# Tuning a nanobody against a Rickettsiales core-binding domain

The starting design is a 124-residue nanobody that lies across a largely helical surface of its target, a core-binding (CB) domain-containing protein from a Rickettsiales bacterium.

Target sequence: MKRINVNEILKKILNNWIEWINFEKRLSAQTLKAYCSDLNLFISHLQIYKNKEIELSDFESLHQTDLTSWFFSRIRDGNSHRSNARALSSIKSFIYFLLKKKKNKKFNFFEPKRTQVC

Starting nanobody: DVQLVESGGGLVQPGGSLRLSCAYSGSISSGFIIDWYRQAPGKERELVAGILVRFLRTADSTNYADSVKGRFTISRDSAKNTVYLQMNSLKPEDTAVYYCNADTIRGPWDDKYWGQGTQVTVSS

Predicted structure:
Amino acid sequence: MKRINVNEILKKILNNWIEWINFEKRLSAQTLKAYCSDLNLFISHLQIYKNKEIELSDFESLHQTDLTSWFFSRIRDGNSHRSNARALSSIKSFIYFLLKKKKNKKFNFFEPKRTQVC
Amino acid sequence: DVQLVESGGGLVQPGGSLRLSCAYSGSISSGFIIDWYRQAPGKERELVAGILVRFLRTADSTNYADSVKGRFTISRDSAKNTVYLQMNSLKPEDTAVYYCNADTIRGPWDDKYWGQGTQVTVSS
Repeated sequence: MKRINVNEILKKILNNWIEWINFEKRLSAQTLKAYCSDLNLFISHLQIYKNKEIELSDFESLHQTDLTSWFFSRIRDGNSHRSNARALSSIKSFIYFLLKKKKNKKFNFFEPKRTQVC
Repeated sequence: DVQLVESGGGLVQPGGSLRLSCAYSGSISSGFIIDWYRQAPGKERELVAGILVRFLRTADSTNYADSVKGRFTISRDSAKNTVYLQMNSLKPEDTAVYYCNADTIRGPWDDKYWGQGTQVTVSS
């Protein structure tokens, strides 16, 4: 039996991401939870696929097979291609956030001020 | 190294349109971001629009600042290695130097490539 354990630093980054897109966009709480669920499921997949705890640096070195292996498993489990398109959008939103954080060298991780969705 | 050249700036009346171009050259792999920033006098640079180019062989994705949504459109012509910023319904508050910037996902996260900027002035 395998427990999915998201690195605490990565968890803080995920919640910073959700707060950032919530501030920049008017998204429902339901939509934000879906984005968070997509990322948690993707991280869980990567931890199994790569046999390691996933860290922020792993997002800097993502490979196409990281995505395609996950999407293939989702189809096998009965998810639609439309569901995979939404899940991909969540991943791309997170990647974009990470690059904006990298460009803003003064951006510091902080404790989320509101309910932790991730 | 990546080199970026902005063009297309100028003087335009409120309500007018301009199209900015960002031509890029050098060694760029797929999965990079090209952003437009702007800086008005006395203000910090702010993100205007960005395009995530074929991240892991997926389609391009775009992002916009709230202040320009519906008025500005970012697009890419892969054949010409150029990203465009189509600016419609221009307002005096859009007056700024516009900078193109590139960042790569697969390289050092601190590498940044900037163009020299192009002036956009919206004045009646």

Numbering runs sequentially along each chain, without an antibody scheme. The nanobody's CDR2 covers the target's Q64, L67, K92 and I95, while CDR1 and nearby framework meet its Y96 and K100. CDR3 reaches the target's E60, L99, K102 and K103.

All structures here are predictions, and the binding outcomes are computed from them rather than measured. Each trial makes one or more swaps in the template, the best design so far, and is compared with it.

## Trial 1

What happens when G50L gives a CDR2 glycine a side chain? The design ranks far worse. G50 only grazes the target's Y96, and the leucine variant finds no reliable pose, perhaps because there is little room here.

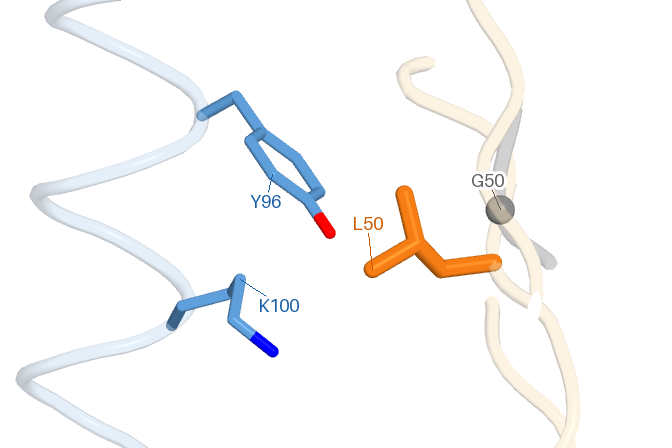
G50L beside target Y96 and K100, with the old side chain gray, the new one orange and target residues blue. In every panel, a dashed line is a polar contact in that particular model; the text follows the consensus of the predictions, so the two can differ.

## Trial 2

How does the more hydrophobic T104L fare in CDR3? Predicted affinity decreases sharply. T104 has only a glancing contact with the target's L99 and K102, which does not explain why the variant's placement becomes uncertain.

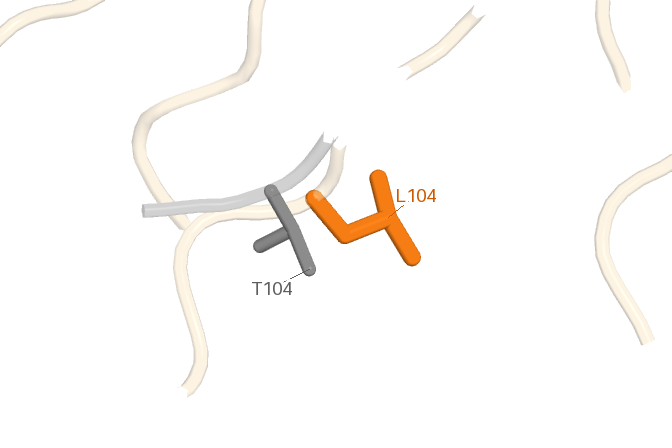
T104L laid onto the template's pose, with no target residue near enough to draw.

## Trial 3

What does F55V, a smaller hydrophobe in CDR2, do? It is predicted to impair binding severely. F55 rests against the target's K92 and I95, whereas the valine variant has no dependable pose. Valine probably cannot reach as far as the ring.

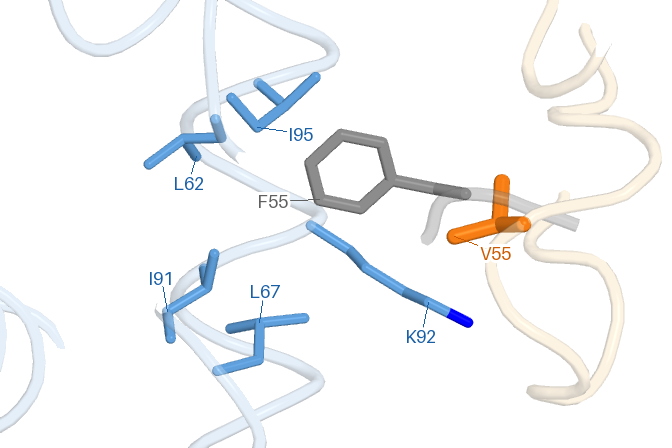
F55V laid onto the template's pose, near target L62, L67, I91, K92 and I95.

## Trial 4

What follows from shortening a polar CDR3 residue with N101S? The variant underperforms badly in silico. N101 hydrogen-bonds to the target's K103, a link serine may be too short to keep, and the modelled docking becomes unreliable.

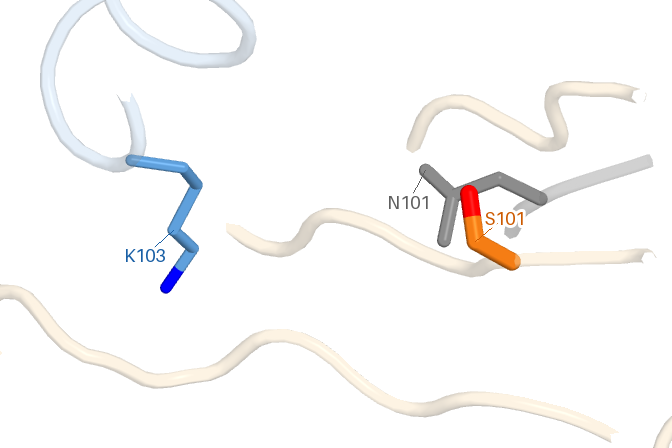
N101S beside target K103.

## Trial 5

How does CDR2 respond to L56Y/R57S? The pair is predicted to destabilize the complex greatly. In the template, L56 nestles against the target's H63, Q64 and L67, and R57 both touches and hydrogen-bonds to that glutamine. No convincing pose remains, and either swap could be responsible.

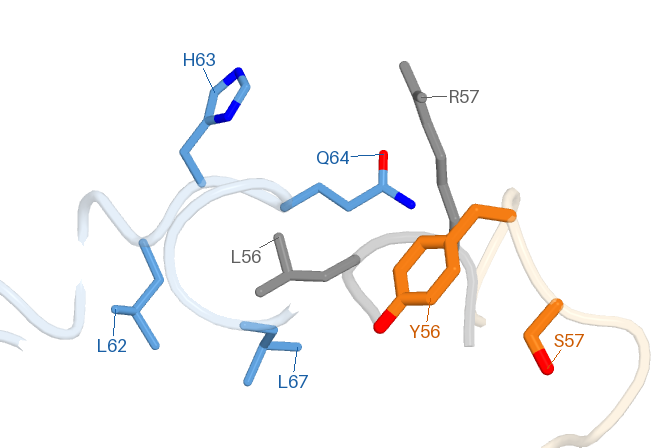
L56Y/R57S laid onto the template's pose, near target L62, H63, Q64 and L67.

## Trial 6

What about reversing a CDR2 charge with R57D? This ranks far worse, with no settled pose. Aspartate lacks arginine's length and hydrogen-bond donors, as does much of serine's small side chain, so reaching the target's Q64 may be what matters.

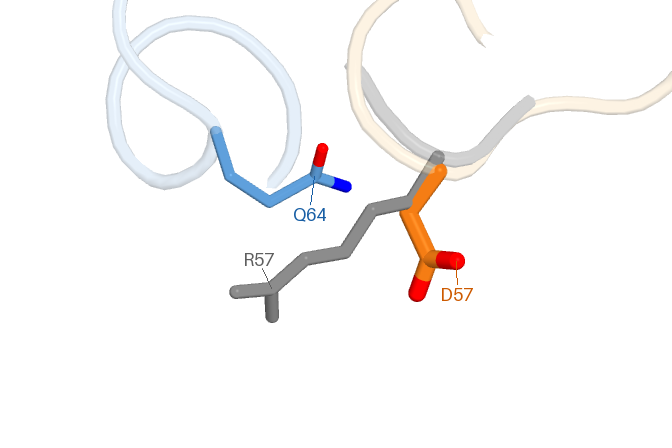
R57D beside target Q64.

## Trial 7

How does an aromatic ring fare with G50F? Predicted affinity decreases steeply. The glycine's faint contact with the target's Y96 gives way to an uncertain arrangement. Together with the leucine result, this suggests that a lightly touching glycine need not mark a fillable cavity.

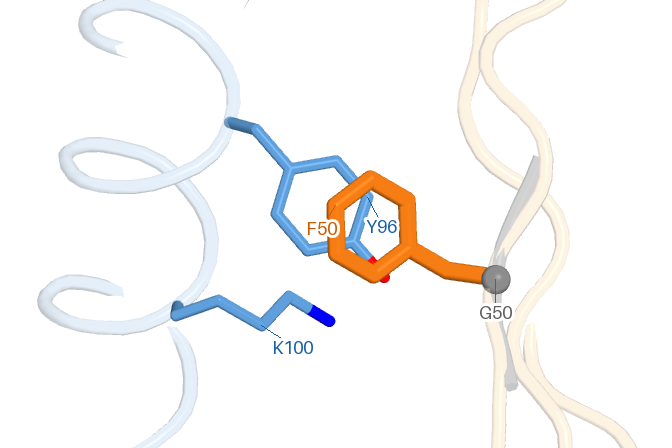
G50F laid onto the template's pose, near target Y96 and K100.

## Trial 8

What does D111Q, which removes a CDR3 charge, bring? It ranks worse. D111 just brushes the target's K102, and glutamine makes no lasting target contact. Elsewhere, the binder's F55 gains packing against target L62 and I91, so the contacts offer no clear reason for the decline.

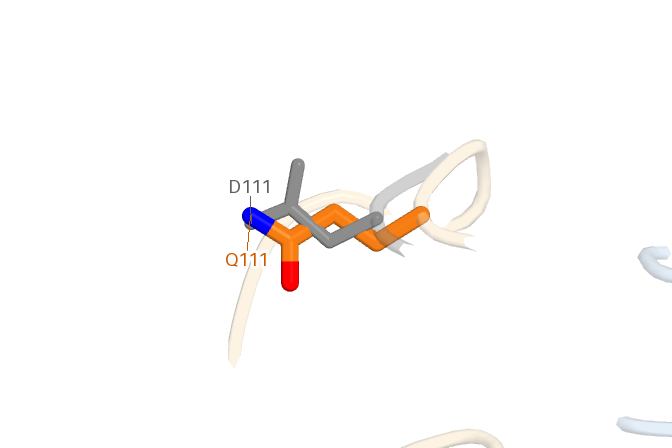
D111Q, with no target residue near enough to draw.

## Trial 9

How does the small, polar F55T compare? It heavily underperforms the template in silico. The ring that meets the target's K92 and I95 is gone, and so is any trustworthy pose. Since valine fares similarly, lost bulk is a likelier cause than the added hydroxyl.

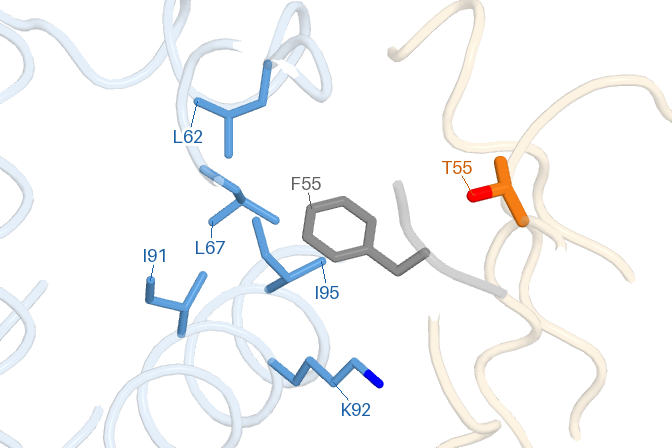
F55T laid onto the template's pose, near target L62, L67, I91, K92 and I95.

## Trial 10

What comes of D35E/L52K, spanning CDR1 and CDR2? Binding is predicted to be strongly impaired. D35 hydrogen-bonds to the target's Y96 and forms salt bridges with its K100 and K103, while L52 leans on target K92. The variant cannot be placed with confidence. A longer acid might misalign that network, or the new lysine might repel K92; the trial cannot separate these.

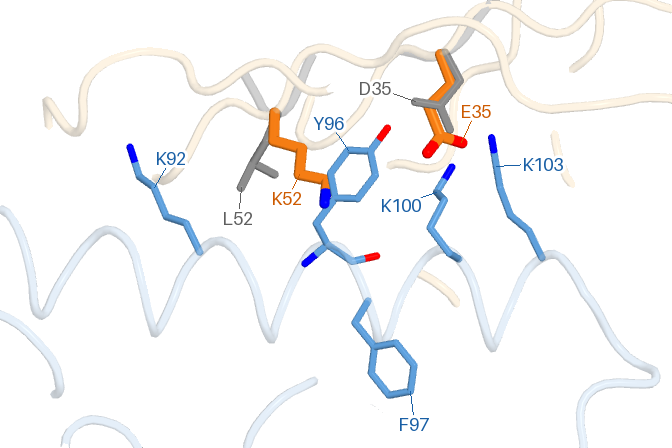
D35E/L52K laid onto the template's pose, near target K92, Y96, F97, K100 and K103.

## Trial 11

Where does R57S/T58Y in CDR2 lead? It ranks far worse and yields no credible pose. The swaps remove R57, which holds the target's Q64, and T58, which packs against target L88 and K92 and hydrogen-bonds to the latter. Every replacement of R57 has now fared poorly, so tyrosine's own effect is unknown.

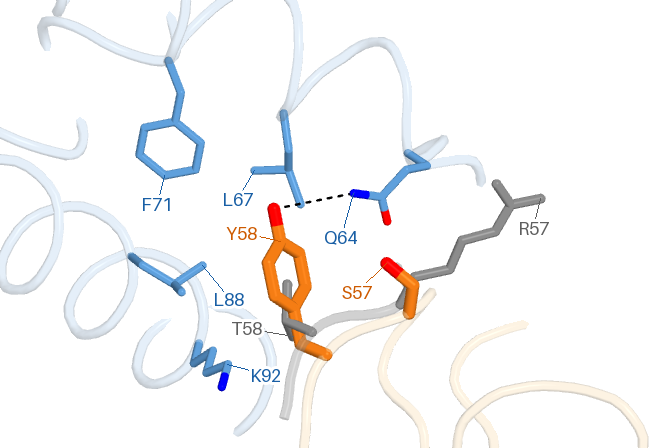
R57S/T58Y near target Q64, L67, F71, L88 and K92.

## Trial 12

What if D35N/F55W neutralizes the CDR1 acid and enlarges the CDR2 ring? The modelled complex is greatly destabilized, and its pose is uncertain. Asparagine cannot form D35's salt bridges to the target's K100 and K103, while tryptophan alters the ring lying on its K92 and I95. Lost charge is a plausible cause, though neither swap is isolated.

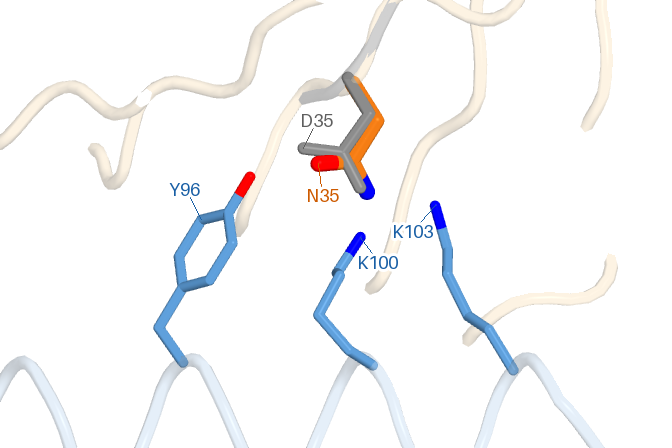
D35N laid onto the template's pose, near target Y96, K100 and K103.

## Trial 13

What is the effect of trimming CDR2 and CDR3 with L56A/W109G? Predicted affinity decreases markedly, and no firm pose emerges. L56 covers the target's H63, Q64 and L67. W109 lies against its E60, L99 and K102, with a backbone hydrogen bond to that lysine. Shedding so much nonpolar surface probably costs packing, but each swap's share is unclear.

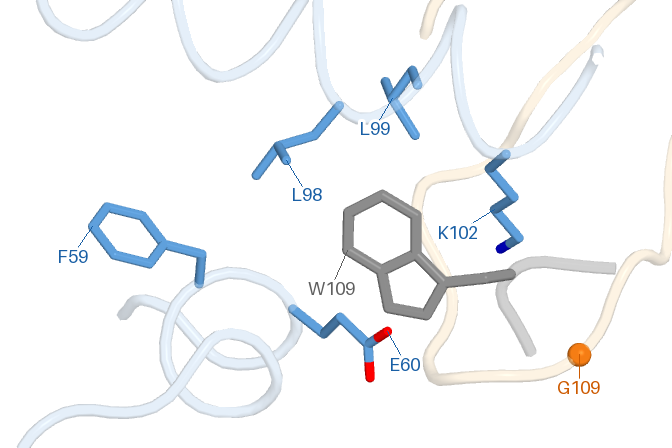
W109G laid onto the template's pose, near target F59, E60, L98, L99 and K102.

## Trial 14

How does F55W/I105F, enlarging residues in CDR2 and CDR3, turn out? It outperforms the template in silico, and both swaps are carried forward.

W55 keeps the old contacts with the target's K92 and I95 and adds its L62, L67 and I91. Where I105 touches only target L99, F105 also reaches E60 and I95. Broader coverage of this largely hydrophobic patch seems to outweigh two losses: binder D35's salt bridge to target K103 and binder L56's packing on target Q64.

Neither swap can take sole credit. Tryptophan is evidently tolerated in this combination, which casts more suspicion on D35N in trial 12.

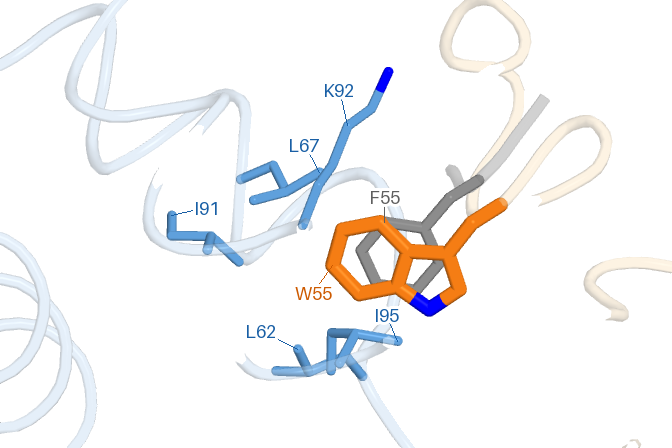
F55W among target L62, L67, I91, K92 and I95.

## Trial 15

What does the bulkier A59Y do in the new template's CDR2? It ranks far worse, leaving the docking unresolved. A59 hydrogen-bonds to the target's K92 through its backbone. Tyrosine could make the same bond in principle, so the ring may instead disturb the loop's fit.

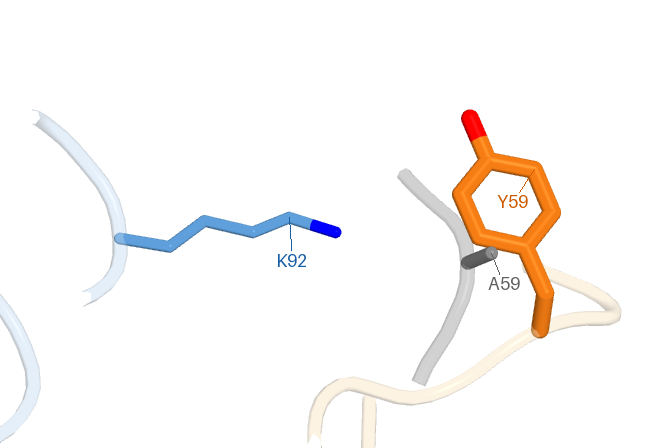
A59Y laid onto the template's pose, near target K92.

## Trial 16

How much does one hydroxyl, added to CDR3 by F105Y, matter? It is predicted to impair binding severely. F105 sits against the target's E60, I95 and L99, but the tyrosine variant has no reliable placement. Isoleucine and phenylalanine both support a pose, suggesting that this spot suits a wholly nonpolar side chain.

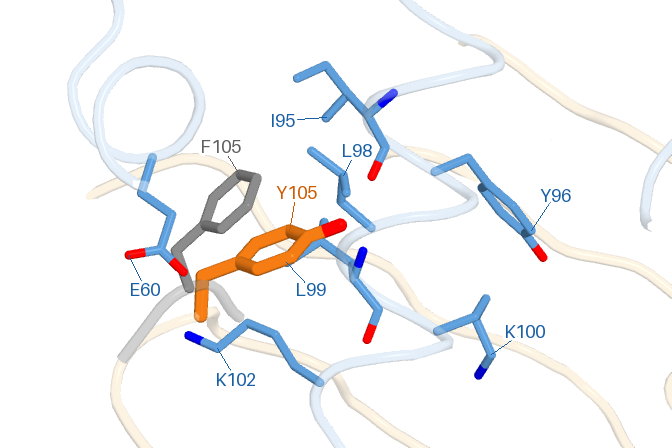
F105Y laid onto the template's pose, near target E60, I95, Y96, L98, L99, K100 and K102.

## Trial 17

What happens when D111A cuts a CDR3 acid down to a methyl group? Predicted affinity increases, and the swap joins the template. Neither residue keeps a steady target contact, but binder L47 now packs against target Y96, and binder L56 regains target Q64. The effect is presumably indirect. Charge removal alone seems insufficient, since glutamine ranks worse on the earlier template.

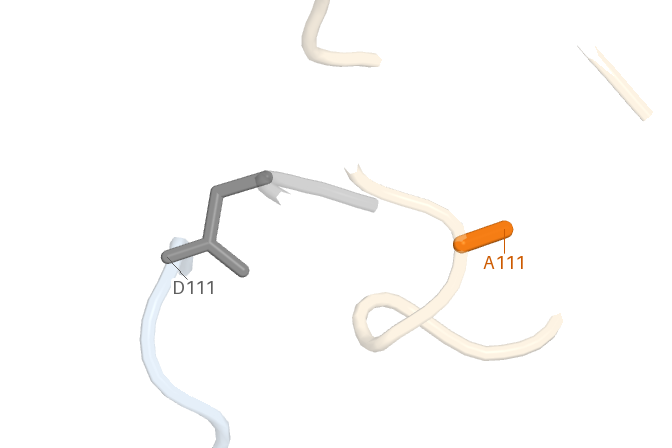
D111A with the previous binder laid onto the new pose, and no target residue near enough to draw.

## What this target wants

The best design carries F55W/I105F/D111A and ranks far better than the start, although its predicted interface is only moderately confident.

Final nanobody: DVQLVESGGGLVQPGGSLRLSCAYSGSISSGFIIDWYRQAPGKERELVAGILVRWLRTADSTNYADSVKGRFTISRDSAKNTVYLQMNSLKPEDTAVYYCNADTFRGPWDAKYWGQGTQVTVSS

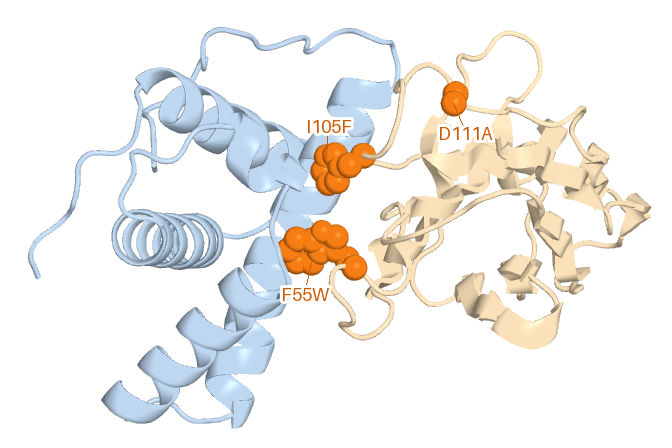
The final complex, with the target pale blue, the binder pale orange and side chains that differ from the start as orange spheres.

The predictions favor large hydrophobic side chains over the target's L62, L67, I91, I95, L98 and L99. The binder's W55 and F105 supply these, with L56 alongside and I33 against target Y96 and L99.

Around that patch, the models favor polar partners. Binder D35 and D103 form salt bridges with target K100, R57 hydrogen-bonds to target Q64, and T58 and the A59 backbone hold target K92. The framework contributes too, pairing Y37 with target K100, N63 with target K25 and D66 with target R26. At binder position 111, off the interface, alanine ranks best of the residues tried.

The predictions argue against bulk at binder positions 50 and 59, small residues at 55, a hydroxyl on the ring at 105, and the swaps R57D, N101S and T104L. Changes to the binder's D35, L52, L56, T58 and W109 also call for caution, though they are tested only in pairs.